The target is small ribosomal subunit protein bS6 from Lactobacillus.

Target sequence: MTTKYEVTYIIKPDIDDEAKKAVVDKYDKLIADNGATMVESKDWGKRRFAYEINKYREGTYHIMTFTAEDANAVDEFGRLSRIDNQVLRSMTVKLDK

Starting minibinder sequence: QLDVEGELYFLPNLIDVVYNEPEWTEEIKDKYFRTVAVAYRFVKQYLRKIKTKEMRKAAREIVEFYEDAKENHPEELAKHQ

Backbone model:
Amino acid sequence: MTTKYEVTYIIKPDIDDEAKKAVVDKYDKLIADNGATMVESKDWGKRRFAYEINKYREGTYHIMTFTAEDANAVDEFGRLSRIDNQVLRSMTVKLDK
Amino acid sequence: QLDVEGELYFLPNLIDVVYNEPEWTEEIKDKYFRTVAVAYRFVKQYLRKIKTKEMRKAAREIVEFYEDAKENHPEELAKHQ
């Protein structure tokens, strides 16, 4: 059973473009390495927050859409992103099949 | 372990970002209503932990987005309930 997932995550605003690319590349590779097929990995850009998060007033939004046969990629993303000090928040949702 | 305040702020921030996308493709429209539905459910689930004035402001904004969606776009919203 193939499930489509969407992961939205926010990268801290105070890192340079090279470090930001490294974060995106890391998670794109992580998704692929854990058995998923990337459909889209899109930079939505730096956006200002209406509500402060961890004392930040802005952050860079990134969105991954991928398909997977199991939850391995989602679970590994959740585990690593929660301890990644460059990721402010993330949300993973299952999309309609 | 759950940071209710942080999640409560993350959700309306995301609604805002999606709402302000310059082109509302079917994908963006779907993401908007999905995010509104998720955010509303979060508020209902954690209502008793929404304590500060700023947290209540964030929760009210989520409810307002949800009620607008329910009134004006019930079919789109229903897909995500």

Every structure and binding outcome here is a computational prediction, and none comes from an assay.

The first mutant changes the binder from K to R at position 31, R to D at position 34 and E to L at position 61. In the starting design, our initial reference, K31 and R34 form salt bridges with target E6, and E61 hydrogen-bonds to target Y51. K31 also touches target T8 and W44, and R34 lies against target V93 and L95. The mutant's predicted engagement with the target fades sharply. No reliable bound structure emerges. D34 may repel target E6, and L61 has no side-chain hydrogen bond to offer, but the blame cannot be divided.

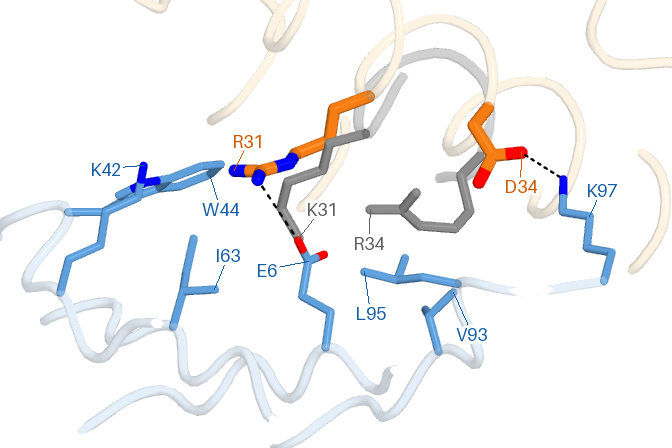
K to R at 31 and R to D at 34 near target E6, W44, V93 and L95, with old side chains gray, new ones orange and target residues blue. Throughout, dashed lines are the polar contacts of just the one model drawn; some don't hold up in repeat predictions, and the text doesn't count them.

Next come L to V at position 14, E to K at position 27 and E to K at position 54. L14, in the first helix, rests against target T8, Y61 and M91. E27 sits near the like-charged target E40, and E54 lies against target Y51. Against the reference, this mutant likely loses heavily on binding. K27 gains a salt bridge with target E40, but V14 and K54 only graze the target. The lost packing may outweigh the improved charge pairing.

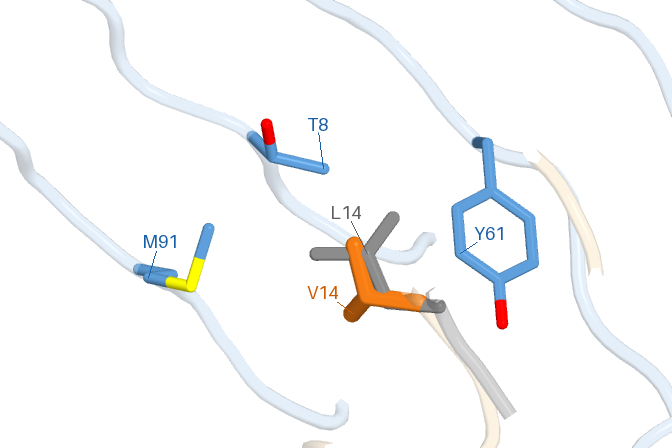
L to V at 14, with target T8, Y61 and M91.

Consider K to I at position 57, in the third helix, where the lysine lies against target Y51. Predicted engagement of the target wanes. I57 hardly reaches the tyrosine, and binder E54 loses its hold there too. A long, flexible side chain probably meets this ring more easily than a short, branched one.

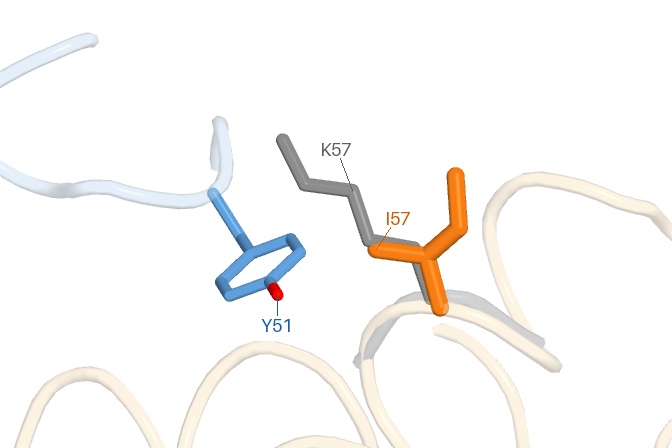
K to I at 57, with target Y51.

Now take E to N at position 7, R to P at position 34 and E to K at position 54. E7 forms a salt bridge with target R89, R34 forms one with target E6, and E54 touches target Y51. In the prediction, the combination seems to hurt binding badly. The binder shifts on the target, N7 only brushes target R89, and P34 and K54 make no lasting contact. Proline may also distort the second helix, though no single cause is isolated.

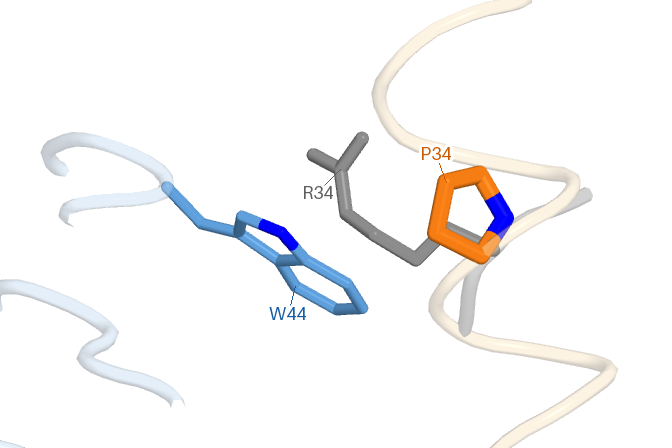
R to P at 34, with the old binder laid onto the new pose and target W44 drawn.

The next mutation is L to R at binder position 47, a second-helix site with no stable target contact. With it introduced, predicted affinity holds about steady. The arginine also stays clear of the target, which probably explains the tolerance. The reference keeps its leucine.

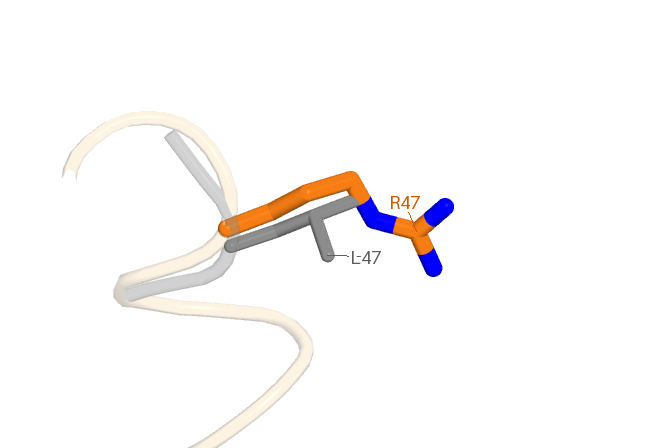
L to R at 47, with no target residue close enough to draw.

We turn to E to M at position 61, where the binder's glutamate both touches and hydrogen-bonds to target Y51. Predicted binding trails that of the reference by a wide margin. M61 rests against target A50 and Y51, but the hydrogen bond is gone. Nonpolar contact seems a poor substitute for a polar partner to the tyrosine.

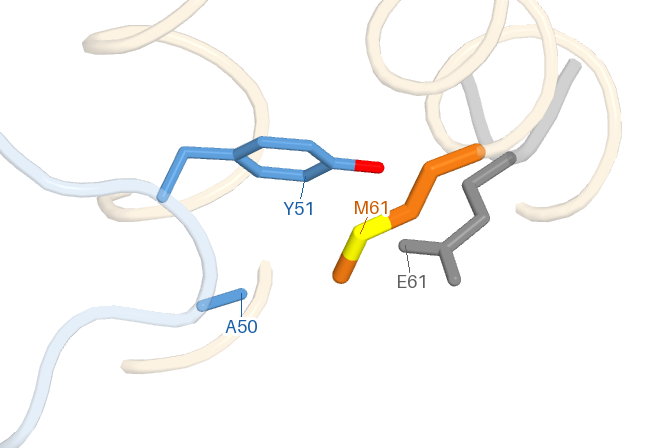
E to M at 61, with target A50 and Y51.

K to F at position 79 alters the fourth helix, where the lysine has no persistent contact with the target. The mutant's engagement likely fades a great deal. The complex can no longer be modelled with confidence, and the contacts do not explain why.

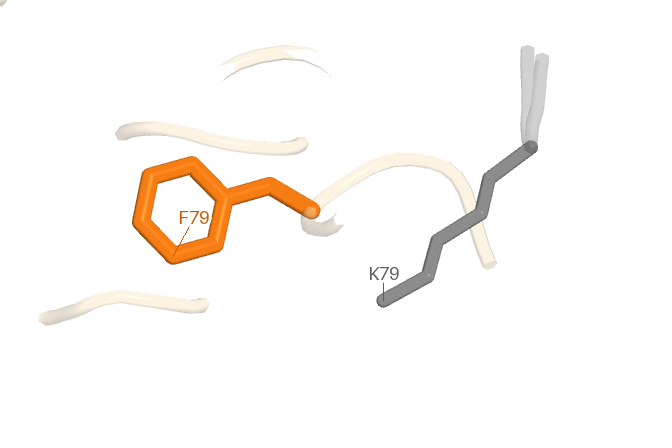
K to F at 79, with the mutant laid onto the earlier design's pose and no target residue close enough to draw.

Next is N to E at position 13. This first-helix asparagine nestles against target F49 and Y51 and hydrogen-bonds to the backbone of target A50 and Y51. Against the reference, the mutant likely loses by a long way. E13 keeps the bond to target A50 but loses Y51, as do binder P12 and E54. An amide can both donate and accept hydrogen bonds, whereas a carboxylate only accepts, so asparagine probably matches this loop's backbone better.

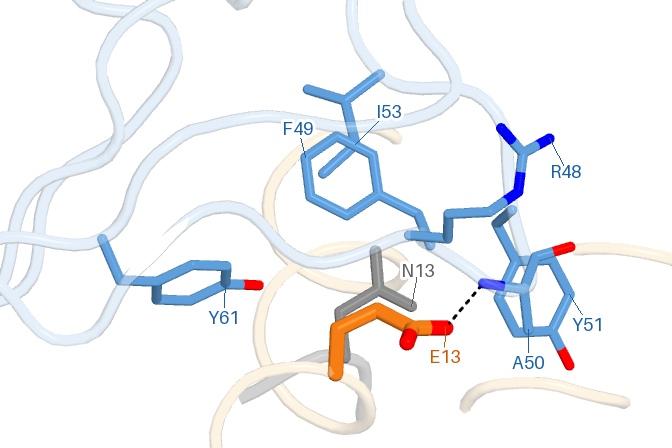
N to E at 13, with target F49, A50 and Y51 among the residues drawn.

Consider F to T at position 10, whose ring lies across target I10, R89, S90 and M91. Modelled engagement wanes steeply. Threonine retains only the contact with target R89. A small polar side chain presumably cannot cover the strand surface that the large hydrophobic ring buries.

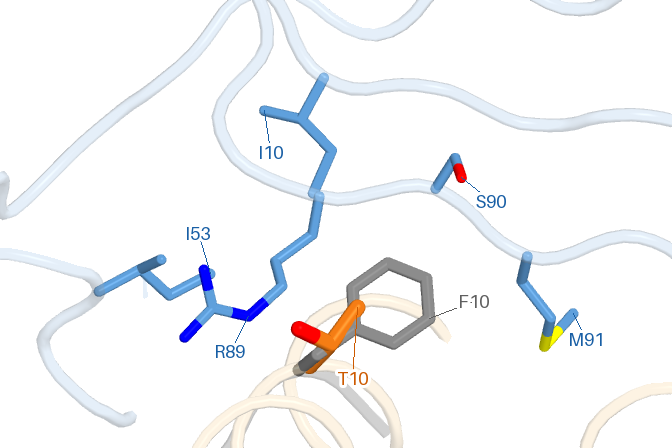
F to T at 10, with target I10, R89, S90 and M91.

Now take E to I at position 61, again replacing the glutamate that hydrogen-bonds to target Y51. This mutation seems to hurt predicted binding severely. I61 still touches the tyrosine, and binder F10 gains contact with target I53, but the hydrogen bond is absent. Methionine and isoleucine differ in shape yet fare alike, which points to the missing polar group.

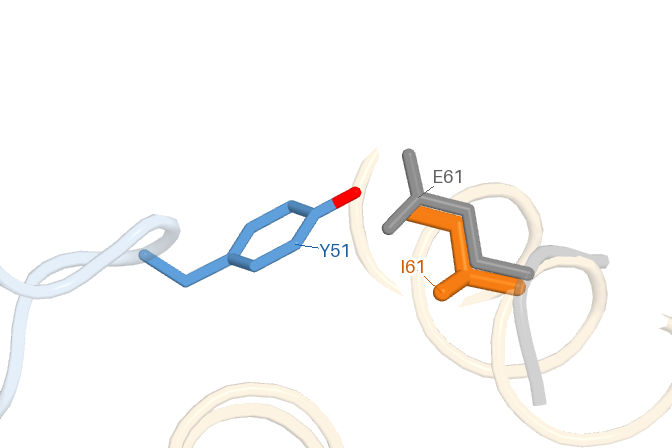
E to I at 61, with target Y51.

The next mutation is D to I at position 16, where the first-helix aspartate makes no lasting target contact. With it introduced, predicted affinity rises. I16 just brushes target A50, while binder E54 loosens against target Y51. So light a contact explains little, though removing a charge beside the target loop, or steadying the helix, may contribute. This mutant becomes the reference.

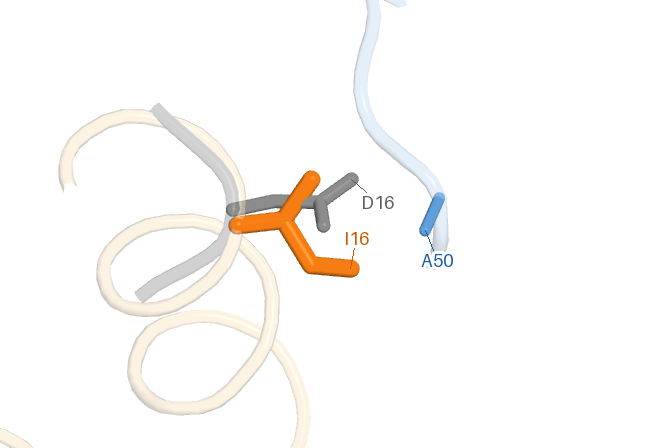
D to I at 16, with target A50.

On that background come R to K at position 34, E to N at position 54 and K to E at position 57. R34 pairs with target E6 and lies against target V93 and L95. E54 now only grazes target Y51, while K57 rests against it. Predicted binding falls far behind that of the reference. No dependable pose is found. Lysine keeps the charge at 34 but lacks arginine's reach, and the charge at 57 is reversed; either might matter.

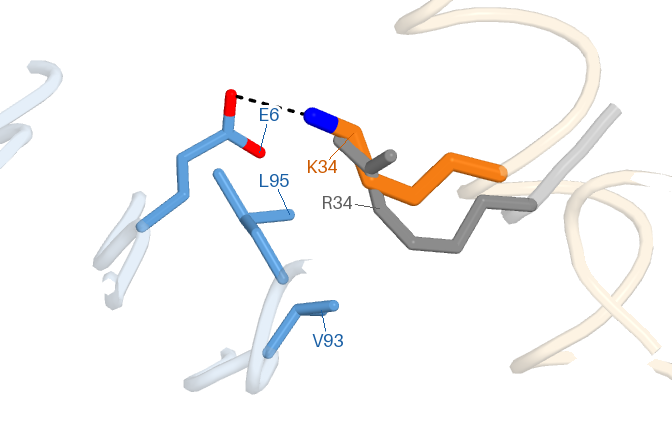
R to K at 34, with target E6, V93 and L95.

We turn to I to N at position 28, a second-helix residue that leans on target W44. Engagement with the target likely fades drastically. The prediction settles on no trustworthy complex. A plausible reading is that the tryptophan's broad ring needs a hydrophobic neighbour here, a role asparagine fills poorly.

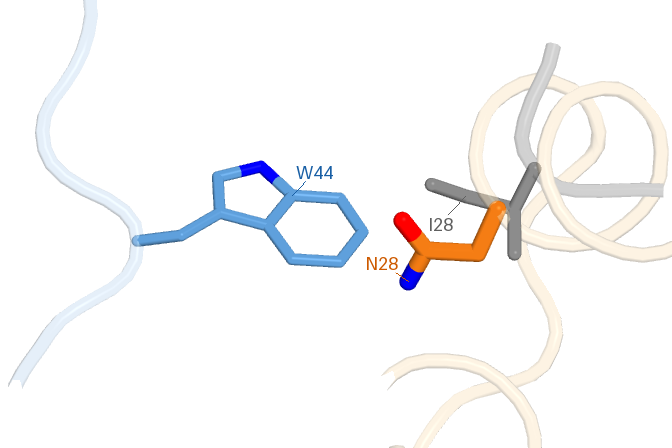
I to N at 28, with target W44.

Next is K to F at position 31. The lysine lies along target W44, forms a salt bridge with target E6 and hydrogen-bonds to target T8. Against the reference, the mutant likely loses decisively. F31 touches target E6, W44 and I63, and binder E27 gains a salt bridge with target K42, but both of the lysine's polar bonds vanish. The site seems to need a suitably placed charged tip as well as a hydrocarbon stem.

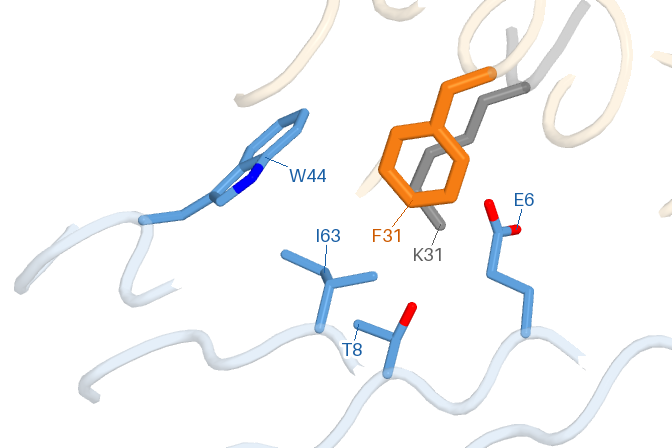
K to F at 31, with target E6, T8, W44 and I63.

Consider E to D at position 21, in the loop after the first helix. The glutamate rests on target W44 and forms a salt bridge with target R47. Computed engagement wanes. D21 only skims the tryptophan and no longer pairs with the arginine, and binder L14 loses contact with target T8. The charge is unchanged, so the shorter reach is the likely cause.

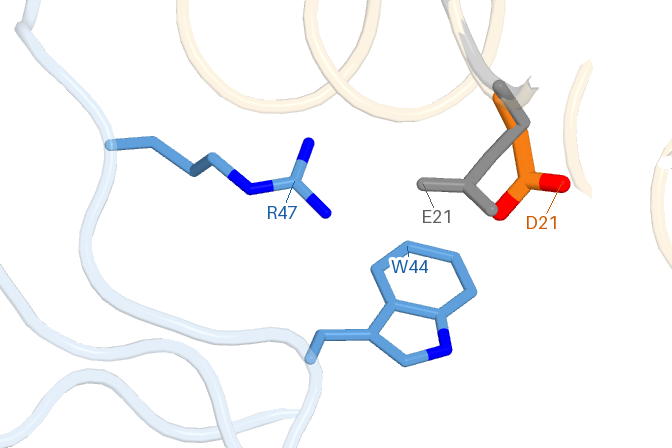
E to D at 21, with target W44 and R47.

Now take Y to I at position 9, where the binder's tyrosine lies against target Y51. This seems to hurt predicted binding greatly. I9 still touches that residue, so the contacts alone do not account for the drop. An aromatic ring may fit it more closely than a branched aliphatic group does.

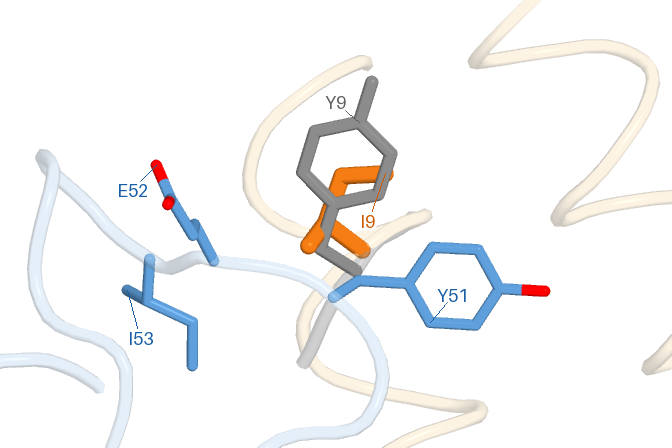
Y to I at 9, with target Y51, E52 and I53.

The next mutation is E to Q at position 21, again replacing the glutamate that spans target W44 and R47. With it introduced, predicted affinity rises. Q21 stays against the tryptophan and hydrogen-bonds to the arginine. Read alongside the aspartate mutant, this suggests that length matters more than charge, and a neutral amide may cost less to draw out of water. The reference now carries I16 and Q21.

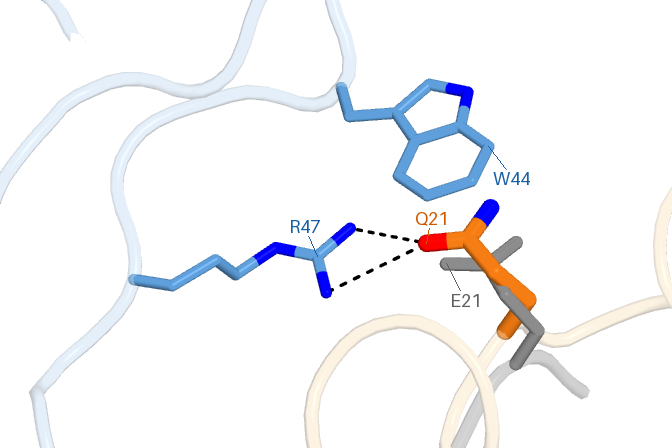
E to Q at 21, with target W44 and R47.

Next come P to A at position 12, V to I at position 38 and E to D at position 61. P12 touches target Y51, V38 only grazes target M91, and E61 hydrogen-bonds to target Y51. Predicted binding surpasses that of the reference. A12 keeps its contact, the larger I38 settles against target M91, and D61 preserves the hydrogen bond that the nonpolar replacements lose. Binder K57 also gains a backbone hydrogen bond with target Y51. Alanine may favor a more regular helix, but no mutation can be credited separately. All three enter the reference.

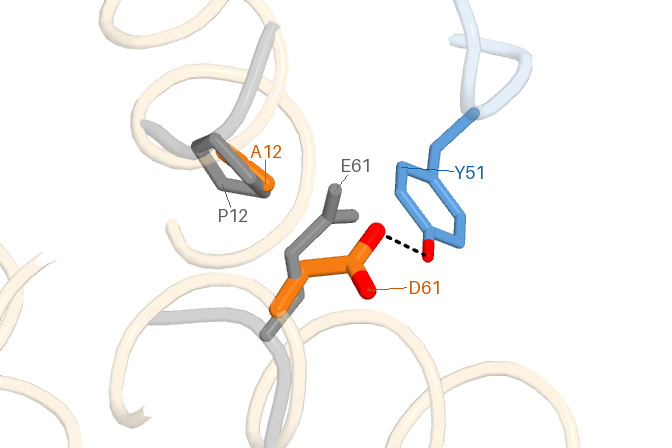
E to D at 61 and P to A at 12, with target Y51.

Now take L to M at position 11, L to V at position 14 and V to A at position 17. L11 brushes target M91, L14 rests against target T8 and Y61, and V17 fits against target W44, R47 and Y61. The mutant's engagement likely fades. M11 still only brushes the target, and V14 makes just glancing contacts. A17 has a backbone hydrogen bond with target R47 but leaves target W44. Binder E7 regains its salt bridge with target R89, and I38 trades target M91 for V93. Smaller side chains at 14 and 17 probably underfill the interface, though their effects are not separated.

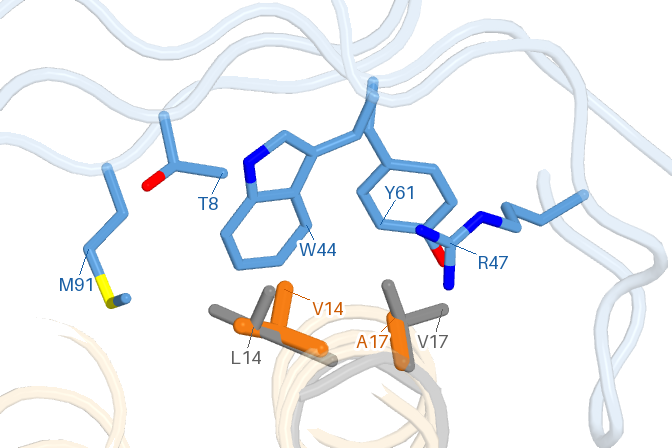
V to A at 17 and L to V at 14, with target T8, W44, R47, Y61 and M91.

The best design overall therefore carries A12, I16, Q21, I38 and D61. It is predicted to bind far better than the starting design, with a confidently modelled interface.

Final sequence: QLDVEGELYFLANLIIVVYNQPEWTEEIKDKYFRTVAIAYRFVKQYLRKIKTKEMRKAARDIVEFYEDAKENHPEELAKHQ

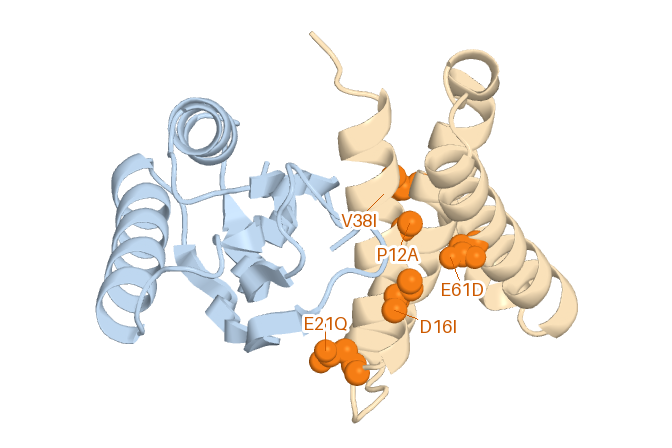
The final complex, with the target pale blue, the binder pale orange and side chains that differ from the start as orange spheres.

The predictions favor a binder that covers the target's strands with hydrophobic side chains and places polar groups precisely around them. Binder position 10 wants a large ring over target I10 and M91, and position 28 a hydrophobic partner for target W44. L14, V17 and I38 complete this surface, although they are tested only in combinations.

Around target Y51, the predictions favor an aromatic residue at binder position 9, asparagine at 13 to bond with the loop backbone, a long side chain such as lysine at 57, and a hydrogen-bonding group such as aspartate or glutamate at 61. Isoleucine is preferred to aspartate at nearby position 16. Target E6 is best served by binder K31 and, on less direct evidence, R34. Position 21 needs a polar side chain long enough to span target W44 and R47, with glutamine the best of those tried.

The changes to avoid are those that shrink the main packing residues, trade the polar bonds at 31 or 61 for nonpolar bulk, or put an acid at 13. Even positions away from the target need checking, since the predictions tolerate arginine at binder position 47 but strongly disfavor phenylalanine at 79.